# Editing an Antibody Interface on Ubiquitin-like Protein 5

The target was ubiquitin-like protein 5, a small protein with the ubiquitin fold. The binder was an antibody Fv made of a heavy chain (HC) and a light chain (LC), each numbered sequentially from its own first residue.

Target sequence: MIEVVCNDRLGKKARIKCNTDDTIRDLKKLIAAQTGTRWNKIVLKKWYTIFKDHISLGDYEIHYGMNLELYYQKNRIPSSCPSPSSHPHFPH

Starting design: VH: EVKLVESGGGLVQPGGSLKLSCAASGITSDDYLDSWVRQTPEKRLEWVAYINSDRSIIYYPDTVKGRFTISRDNAKNSLYLQMSSLRSEDTAMYYCARADGSGYYPDGMAVWGAGTTVTVSS VL: DIQMTQSPSSLSASLGGKVTITCKASQDILNFVAWYQHKPGKGPRLLIQYSDILYPDIPSRFTGSGSGRDYSFSISNLEPEDIAIYYCLQTLDGPTFGGGTQLEIK

The two are predicted to dock like this:
Amino acid sequence: MIEVVCNDRLGKKARIKCNTDDTIRDLKKLIAAQTGTRWNKIVLKKWYTIFKDHISLGDYEIHYGMNLELYYQKNRIPSSCPSPSSHPHFPH
Amino acid sequence: EVKLVESGGGLVQPGGSLKLSCAASGITSDDYLDSWVRQTPEKRLEWVAYINSDRSIIYYPDTVKGRFTISRDNAKNSLYLQMSSLRSEDTAMYYCARADGSGYYPDGMAVWGAGTTVTVSS
Amino acid sequence: DIQMTQSPSSLSASLGGKVTITCKASQDILNFVAWYQHKPGKGPRLLIQYSDILYPDIPSRFTGSGSGRDYSFSISNLEPEDIAIYYCLQTLDGPTFGGGTQLEIK
Repeated sequence: MIEVVCNDRLGKKARIKCNTDDTIRDLKKLIAAQTGTRWNKIVLKKWYTIFKDHISLGDYEIHYGMNLELYYQKNRIPSSCPSPSSHPHFPH
Repeated sequence: EVKLVESGGGLVQPGGSLKLSCAASGITSDDYLDSWVRQTPEKRLEWVAYINSDRSIIYYPDTVKGRFTISRDNAKNSLYLQMSSLRSEDTAMYYCARADGSGYYPDGMAVWGAGTTVTVSS
Repeated sequence: DIQMTQSPSSLSASLGGKVTITCKASQDILNFVAWYQHKPGKGPRLLIQYSDILYPDIPSRFTGSGSGRDYSFSISNLEPEDIAIYYCLQTLDGPTFGGGTQLEIK
């Protein structure tokens, strides 16, 4: 049992208890259950490395307390939505 | 304010080795990513390597994997690129760059040095 | 390995005008695109992140858009200091640059 920290683009943190033999897909489903989103709209990254659904947390060497970057796919609904171009920049 | 200064560039023969350095000054958060990026004579930009602040994430593209090694000395706030088995295709201006992980959109490198030139020729 | 095809390779435009540069990815990159300006003697300058988010202190005449595999970058109200090479960068996985676009202003 490990705990990972998933940070979204708005600075909100989600702390998720999971196992190292869980897949990234399993982790996305745990996040989705906590956030009320669909798991397949979630993108998990660390810097310029995307975490792929079928690979285990252990194979990525994801460890207790590791911070992961959480993104939601922007084109979830084909309707006009405001661009977040005016959102805060690094660092605040 | 973070500033980055590259050094160690020069002329080297094919098959040779060279070590680049990047000195960082100023304050960054505990979570950051340092990169080497090069501009070829054809004006193409190529990512060469990156390493994060605690060294848990290291990346090389296939073009340099096995020949180049990125490293850092956190006490000196310095980044290195050890290059070996150099080829003429490695001739470029080499930049170091840093991204700070405290922001909401850490998908771009905002702090860059002015570069150091590496020339690989007979 | 994700390829970024940037076009045009060069363009020329008048002061006060508008130009658009495009990048096409070899796969869906989920809006993980940054745009850079590069001038001789300096490091690249980050302009836009995550396809359409302006980096701080970048003028709003720089804009980005796109989705899936297809992304665009525009500069309006062109100024003499906009003479540079512009690059897209995919940041989804193993970052790769587009081939660059040399902008000239007459």

Every structure here, and every gain, loss or tie, was computed, not measured. Whether any of these designs really binds is unknown.

In the starting design's predicted pose, both chains met around the target's W47 and Y48. HC L33 covered both residues, HC W47 and Y50 lay against Y48, and HC A99 and P106 touched W47. HC Y104 and Y105, in the third heavy-chain loop (CDR-H3), reached R9. On the light chain, F32 sat among V43, K45 and Y71, while D52 formed a salt bridge with K74. The backbones of LC T91 and L92 hydrogen-bonded to K45, and that of LC G94 to the backbone of Y48.

Each candidate below was compared with the best design so far, and replaced it only if it scored higher.

## HC D107→N with LC L30→A

HC D107, in CDR-H3, made only slight contact with Y48 of the target. LC L30, in CDR-L1, just grazed V43 and Q73. The edits removed a charge from one and most of the side chain from the other.

The candidate scored far below the starting design, which remained the best design so far. The model found no placement it could trust, so there are no new contacts to read. Alanine's smaller nonpolar surface may have contributed, but the two edits cannot be separated.

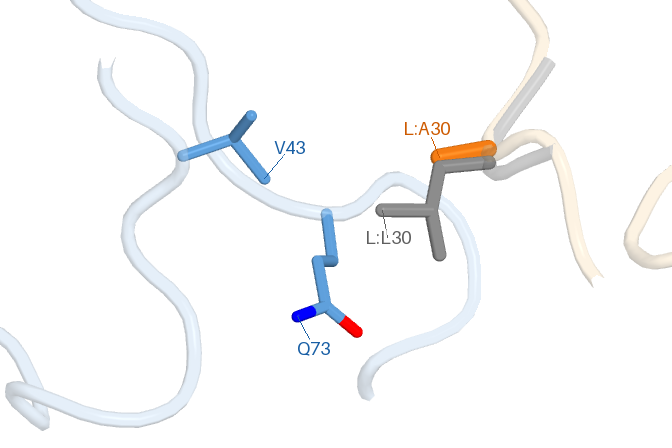
LC L30→A near target residues V43 and Q73, with the variant laid onto the earlier pose; the old side chain is gray, the new one orange and the target blue. Only one of the repeated predictions is pictured each time, with dashes for its possible hydrogen bonds; a bond that most other predictions lack is treated as absent in the text.

## HC Y104→F with HC Y105→E

Both tyrosines sat in CDR-H3. Y104 lay against R9, L10 and G11 of the target, and Y105 against R9. One edit removed a hydroxyl; the other replaced an aromatic ring with a negative charge.

By the model, the candidate was about as likely to bind as before, and the best design so far was unchanged. The pose shifted: F104 now touched N7, D8, R9, E69 and Y71, but E105 held nothing steadily, despite its charge. HC P106 lost W47, and LC Y50 lost K74. The new contacts of F104 probably offset these losses.

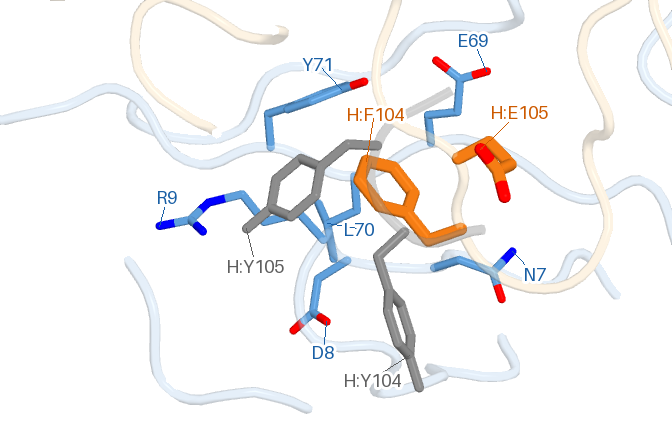
HC Y104→F and Y105→E beside target residues N7, D8, R9, E69, L70 and Y71, with the old binder laid onto the new pose.

## LC L30→I with LC Y55→F

L30 again had only its light touch on V43 and Q73. Y55, in CDR-L2, had no steady contact with the target. Both edits were conservative.

The score was essentially level, and the edits were not carried forward. I30 rested against Q73, while F55 remained without a steady contact. Isoleucine is as large and as nonpolar as leucine, which probably explains why so little changed.

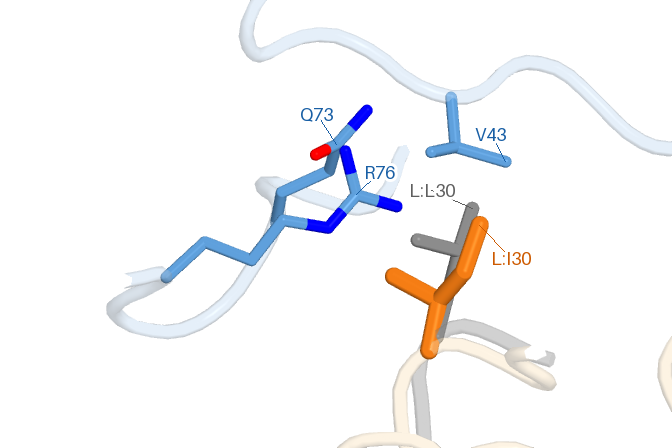
LC L30→I beside target residues V43, Q73 and R76.

## HC G103→M with LC Y50→W

HC G103, in CDR-H3, had no steady contact. LC Y50, in CDR-L2, lay against Y71 and K74 of the target. The candidate added a long side chain at the first position and exchanged one aromatic ring for another at the second.

Again the model saw no real difference, and the best design so far stood. M103 found no steady partner, and W50 kept K74 but not Y71. The likeliest reading is that another large aromatic could stand in for tyrosine here.

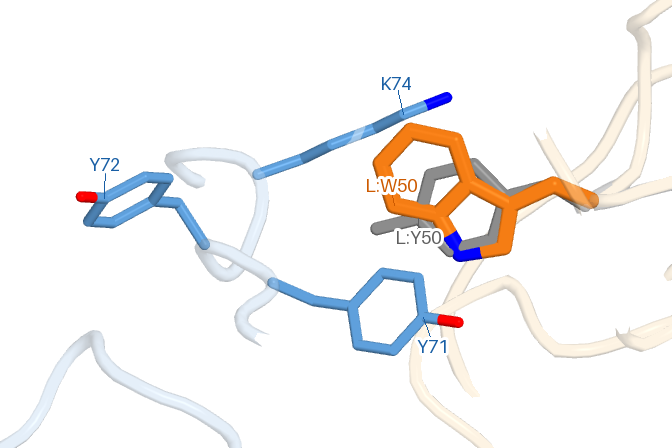
LC Y50→W beside target residues Y71, Y72 and K74.

## HC G101→M with HC Y105→T

Both positions were in CDR-H3. G101 barely reached W47 of the target, and Y105 lay against R9. The edits lengthened one side chain and shortened the other.

This candidate scored above its predecessor and became the best design so far, with both edits carried forward. M101 now covered W47 and E69, and T105 touched Y71. There were costs: HC Y50 lost its hydrogen bond to the backbone of Y48, and LC Y50 lost K74. Methionine's nonpolar contact with the W47 ring is a plausible source of the gain, though the edits were not tested apart.

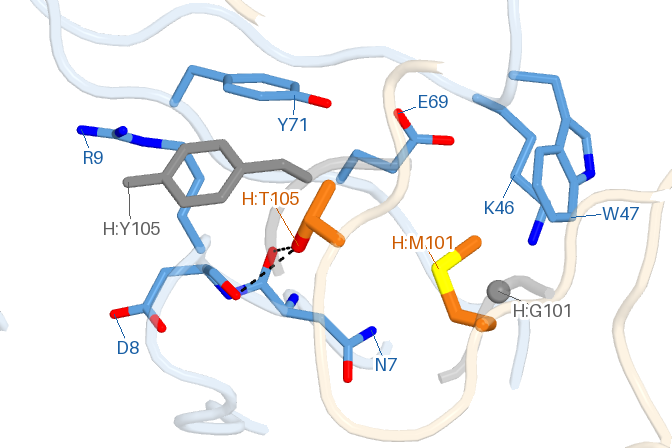
HC G101→M and Y105→T near target residues N7, D8, R9, K46, W47, E69 and Y71, with the old binder laid onto the new pose.

## HC L33→I with HC D107→G

L33, in CDR-H1, lay across W47 and Y48 of the target. D107 made slight contact with Y48.

The candidate scored below the best design so far, which was kept. I33 covered the same two residues, and the backbone of G107 even gained a hydrogen bond to Y48. However, HC I57 lost K46 and HC P106 lost W47. Those lost contacts may explain the drop, but neither edit can be singled out.

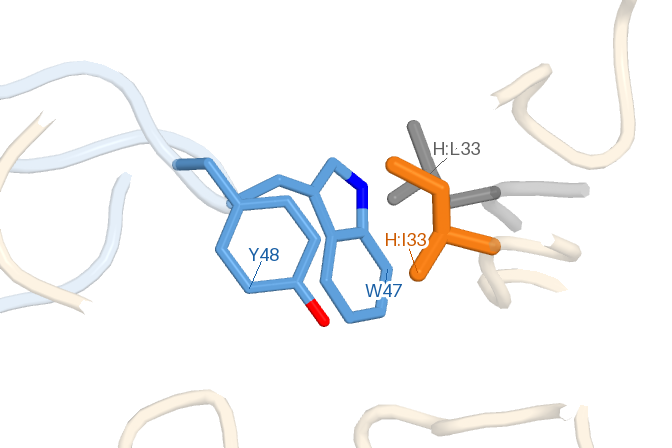
HC L33→I over target residues W47 and Y48.

## HC L33→I with HC Y50→G and LC D93→V

L33 covered W47 and Y48, HC Y50 in CDR-H2 lay against Y48, and LC D93 in CDR-L3 rested on I50 of the target. The second edit removed a whole side chain.

The model rated this candidate far less likely to bind, and nothing was carried forward. I33 kept its contacts, but G50 had none that were steady, and V93 only brushed Y48 and I50. HC N52 and I57 moved onto W47 and HC Y59 onto Y48, while HC W47 lost Y48 and P106 lost W47. Loss of the aromatic ring at HC 50 is a likely contributor.

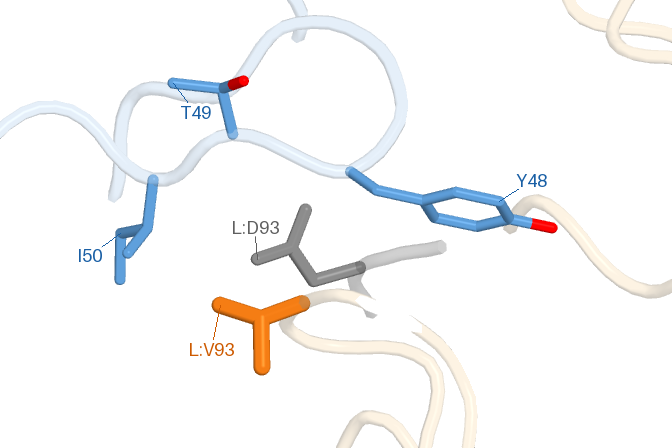
LC D93→V near target residues Y48, T49 and I50.

## HC T105→P with LC P95→S

HC T105 touched Y71 of the target, and LC P95, in CDR-L3, lay against Y48. Proline was introduced at one position and removed from the other.

The result was a tie, so the best design so far did not change. P105 rested on R9, and S95 barely met Y48. HC W47, Y104 and P106 each lost a contact, with Y48, R9 and W47 respectively. The contacts alone would suggest a decline, and they do not explain the level score.

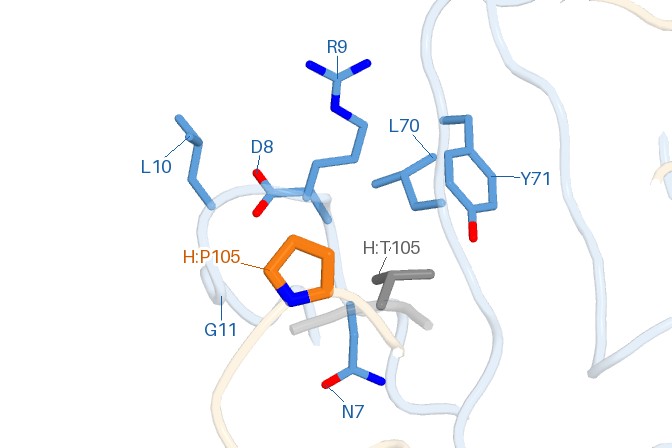
HC T105→P near target residues N7, D8, R9, L10, G11, L70 and Y71.

## HC D31→Y with HC L33→R and LC L92→Y

In the current pose, HC D31 of CDR-H1 formed a salt bridge with K46 of the target. HC L33 covered W47 and Y48. LC L92 rested on I50, and its backbone hydrogen-bonded to K45.

The candidate scored far lower and was set aside. The model offered no reliable pose, so the new side chains' contacts are unknown. One plausible problem is charge: the edits removed a negative partner for K46 and added a positive arginine nearby.

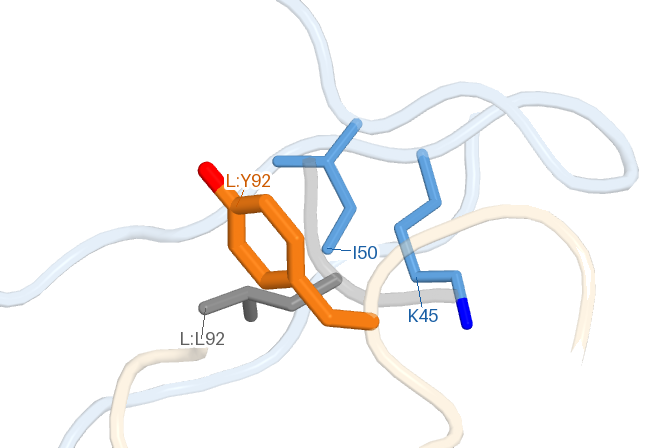
LC L92→Y near target residues K45 and I50.

## HC P106→V with LC Y50→E

HC P106, in CDR-H3, lay against W47 and E69 of the target. LC Y50 now rested on R9 and hydrogen-bonded to Q73.

By the model, binding became far less likely, and the previous design was retained. The pose shifted, carrying V106 to Y48 and T49, while E50 had no steady contact and HC Y104 lost R9. The lost contacts of LC Y50 may have mattered, and glutamate's charge did not replace them.

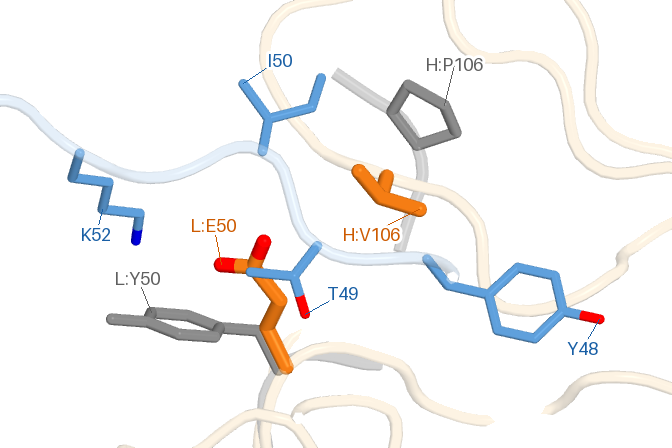
HC P106→V and LC Y50→E near target residues Y48, T49, I50 and K52, with the old binder laid onto the new pose.

## HC P106→R with LC L30→T

P106 still covered W47 and E69. LC L30 now lay against Q73 of the target, and its backbone hydrogen-bonded to that residue.

The candidate scored below the best design so far, which stayed in place. R106 looked busy: its side chain hydrogen-bonded to the backbones of N7, D8 and L70 and lay against N7, D8 and E69. HC M101 also reached N67. Yet T30 had no steady contact, and HC Y104 lost R9. Losing the nonpolar contacts at W47 and Q73 may have outweighed the new polar ones.

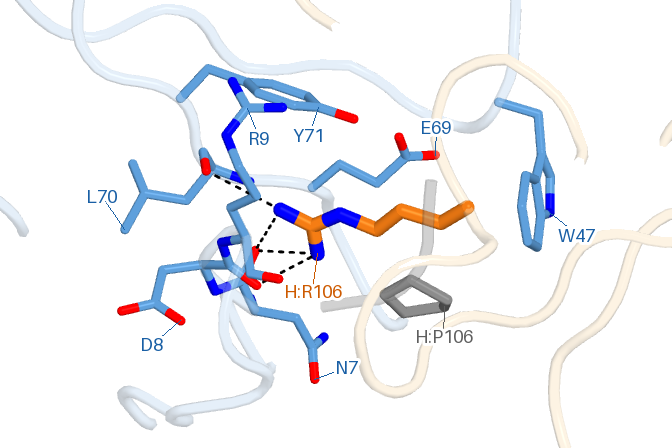
HC P106→R among target residues N7, D8, R9, W47, E69, L70 and Y71.

## HC D100→L with HC G108→L

Both residues sat in CDR-H3, where D100 barely met W47 of the target and G108 barely met Y48. Each became a leucine.

This candidate was more likely to bind, by the model, and both leucines were carried into the new best design so far. L108 covered W47 and Y48, while L100 had no steady contact. HC T105 gained R9, and the backbone of LC L92 bonded to that of I50. In exchange, HC I57 lost K46, M101 lost E69 and Y104 lost R9. A nonpolar side chain at 108 suits the two aromatic rings, though any effect of D100→L remains unresolved.

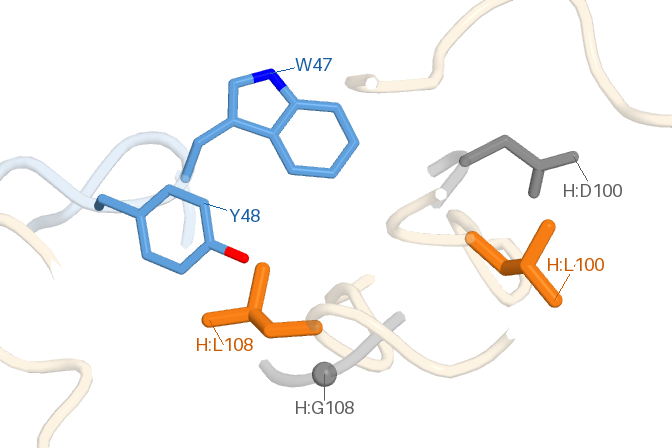
HC D100→L and G108→L beside target residues W47 and Y48.

## HC S35→I with HC I57→Y and LC I53→D

HC S35, in CDR-H1, had a marginal contact with Y48 of the target. HC I57, in CDR-H2, only grazed K46 and W47, and LC I53, in CDR-L2, only grazed R9.

The score rose, and all three edits were kept in a new best design so far. I35 lay against Y48. The Y57 side chain hydrogen-bonded to the backbones of K46, Y48 and T49 and to the T49 side chain, and also covered W47. D53 formed a salt bridge with R9. HC A99 lost W47, and LC L92 lost its bond to I50. The added polar and charged pairings plausibly helped, but their shares are unknown.

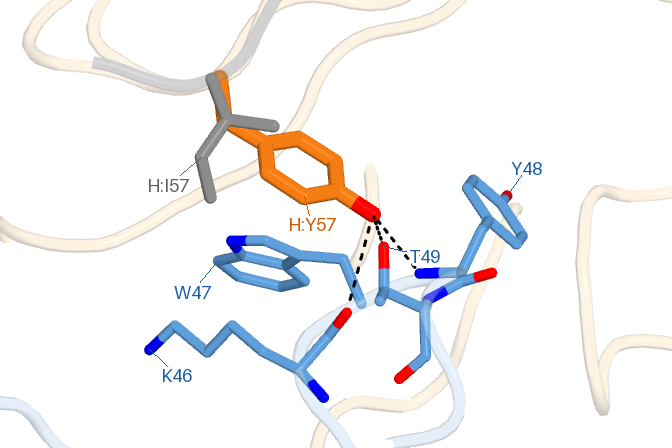
HC I57→Y near target residues K46, W47, Y48 and T49.

## HC Y50→S with HC N52→F and HC Y57→L

All three residues were in CDR-H2. Y50 lay against Y48 of the target, N52 barely met W47, and Y57 had the hydrogen bonds and W47 contact just described.

The candidate fell far below the best design so far, which was unchanged. F52 covered K46 and W47, but S50 held nothing steadily and L57 touched only K46. The pose shifted, and HC I35 lost Y48. Leucine cannot make tyrosine's side-chain hydrogen bonds, a likely part of the cost.

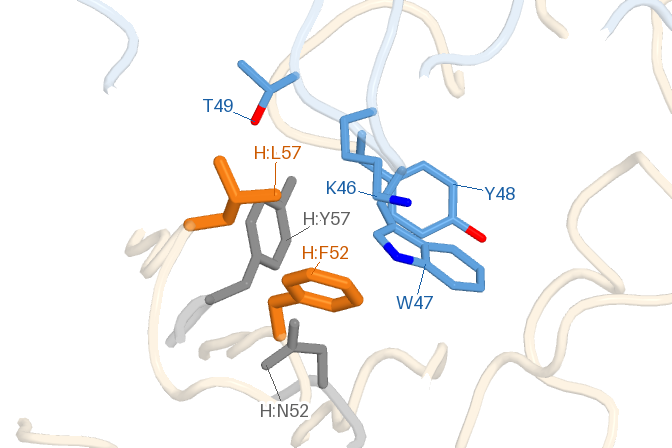
HC N52→F and Y57→L near target residues K46, W47, Y48 and T49.

## HC L33→Y with LC Y50→R

HC L33 covered W47 and Y48 of the target, while LC Y50 rested on R9.

The model again predicted far weaker binding, and neither edit was kept. Y33 held the same two residues, but R50 only brushed Y71, Y72 and K74. The pose shifted, and HC Y57 lost W47 and its bonds to the backbones of K46 and Y48. Arginine's positive charge was probably unwelcome near K74 and R9.

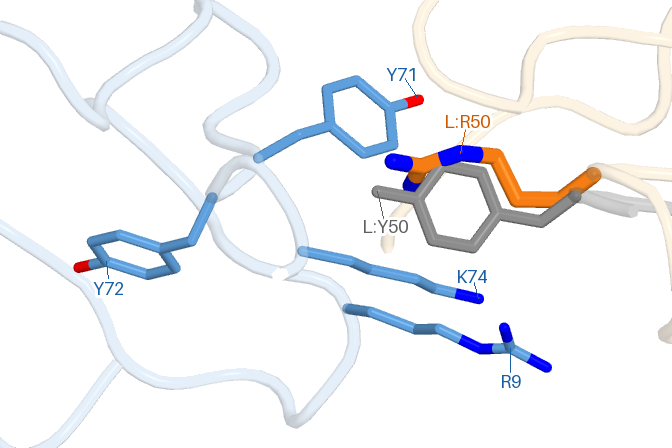
LC Y50→R near target residues R9, Y71, Y72 and K74.

## HC L108→R with LC D52→Y

HC L108 covered W47 and Y48 of the target, and LC D52 held its salt bridge with K74.

This candidate scored far lower, leaving the best design so far intact. R108 formed a salt bridge with E69 and a hydrogen bond to Y71, but Y52 barely touched R9. The pose shifted, and HC T105 lost E69. The new charge pairing evidently did not make up for the lost nonpolar contact and the lost K74 salt bridge, although their separate costs are unknown.

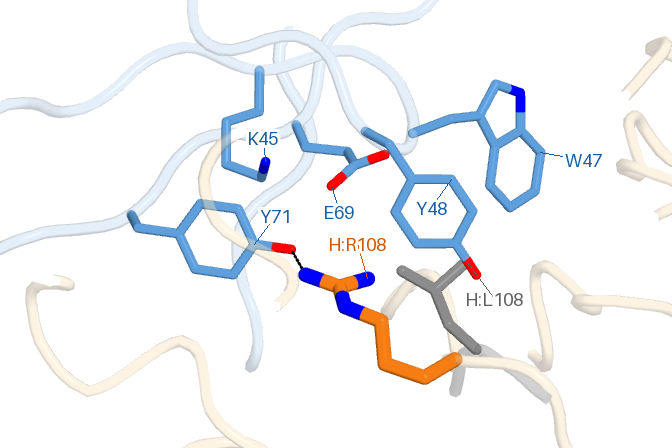
HC L108→R near target residues K45, W47, Y48, E69 and Y71.

## The final design

The overall best was the candidate that introduced HC S35→I, HC I57→Y and LC I53→D. It also carried HC D100→L, G101→M, Y105→T and G108→L. By the model, it was far more likely to bind than the starting design, and its predicted interface was confident.

Final design: VH: EVKLVESGGGLVQPGGSLKLSCAASGITSDDYLDIWVRQTPEKRLEWVAYINSDRSYIYYPDTVKGRFTISRDNAKNSLYLQMSSLRSEDTAMYYCARALMSGYTPDLMAVWGAGTTVTVSS VL: DIQMTQSPSSLSASLGGKVTITCKASQDILNFVAWYQHKPGKGPRLLIQYSDDLYPDIPSRFTGSGSGRDYSFSISNLEPEDIAIYYCLQTLDGPTFGGGTQLEIK

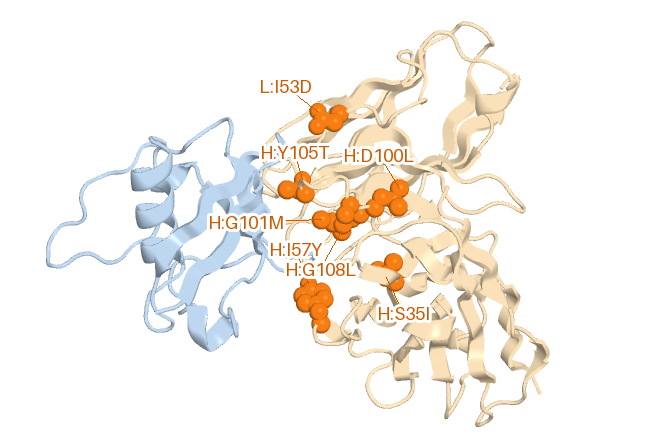
The whole final complex, with the target pale blue, the binder pale orange and the side chains that differ from the start shown as orange spheres.

## What this target wants from a binder

The predictions favor a nonpolar and aromatic surface over W47 and Y48. In the final design, HC L33, I35, Y50, M101, P106 and L108 supplied much of it. Candidates that changed L33, Y50 or P106 all scored lower, but always alongside other edits, so these positions are best kept without assigning each a fixed value. At HC 108, leucine appeared in a gain and arginine in a large loss, which favors a nonpolar side chain there.

Around that center, the predictions favor polar groups with definite partners. HC Y57 combined hydrogen bonds with contact on W47. Negative charges suited the target's basic residues: HC D31 met K46, LC D52 met K74 and LC D53 met R9. Candidates that removed D31 or D52 fell far behind, though never through that edit alone.

At LC 50, an aromatic side chain is the safer choice: tryptophan came with a tie, glutamate and arginine with large losses. At LC 30, isoleucine was tolerated, while candidates with alanine or threonine did worse. HC 105 was more permissive, with glutamate and proline both appearing in ties.

The main thing to avoid is trading established contacts for a new charge merely because it can find a partner. The arginines at HC 106 and 108 both did so, and both candidates were still predicted to bind less well.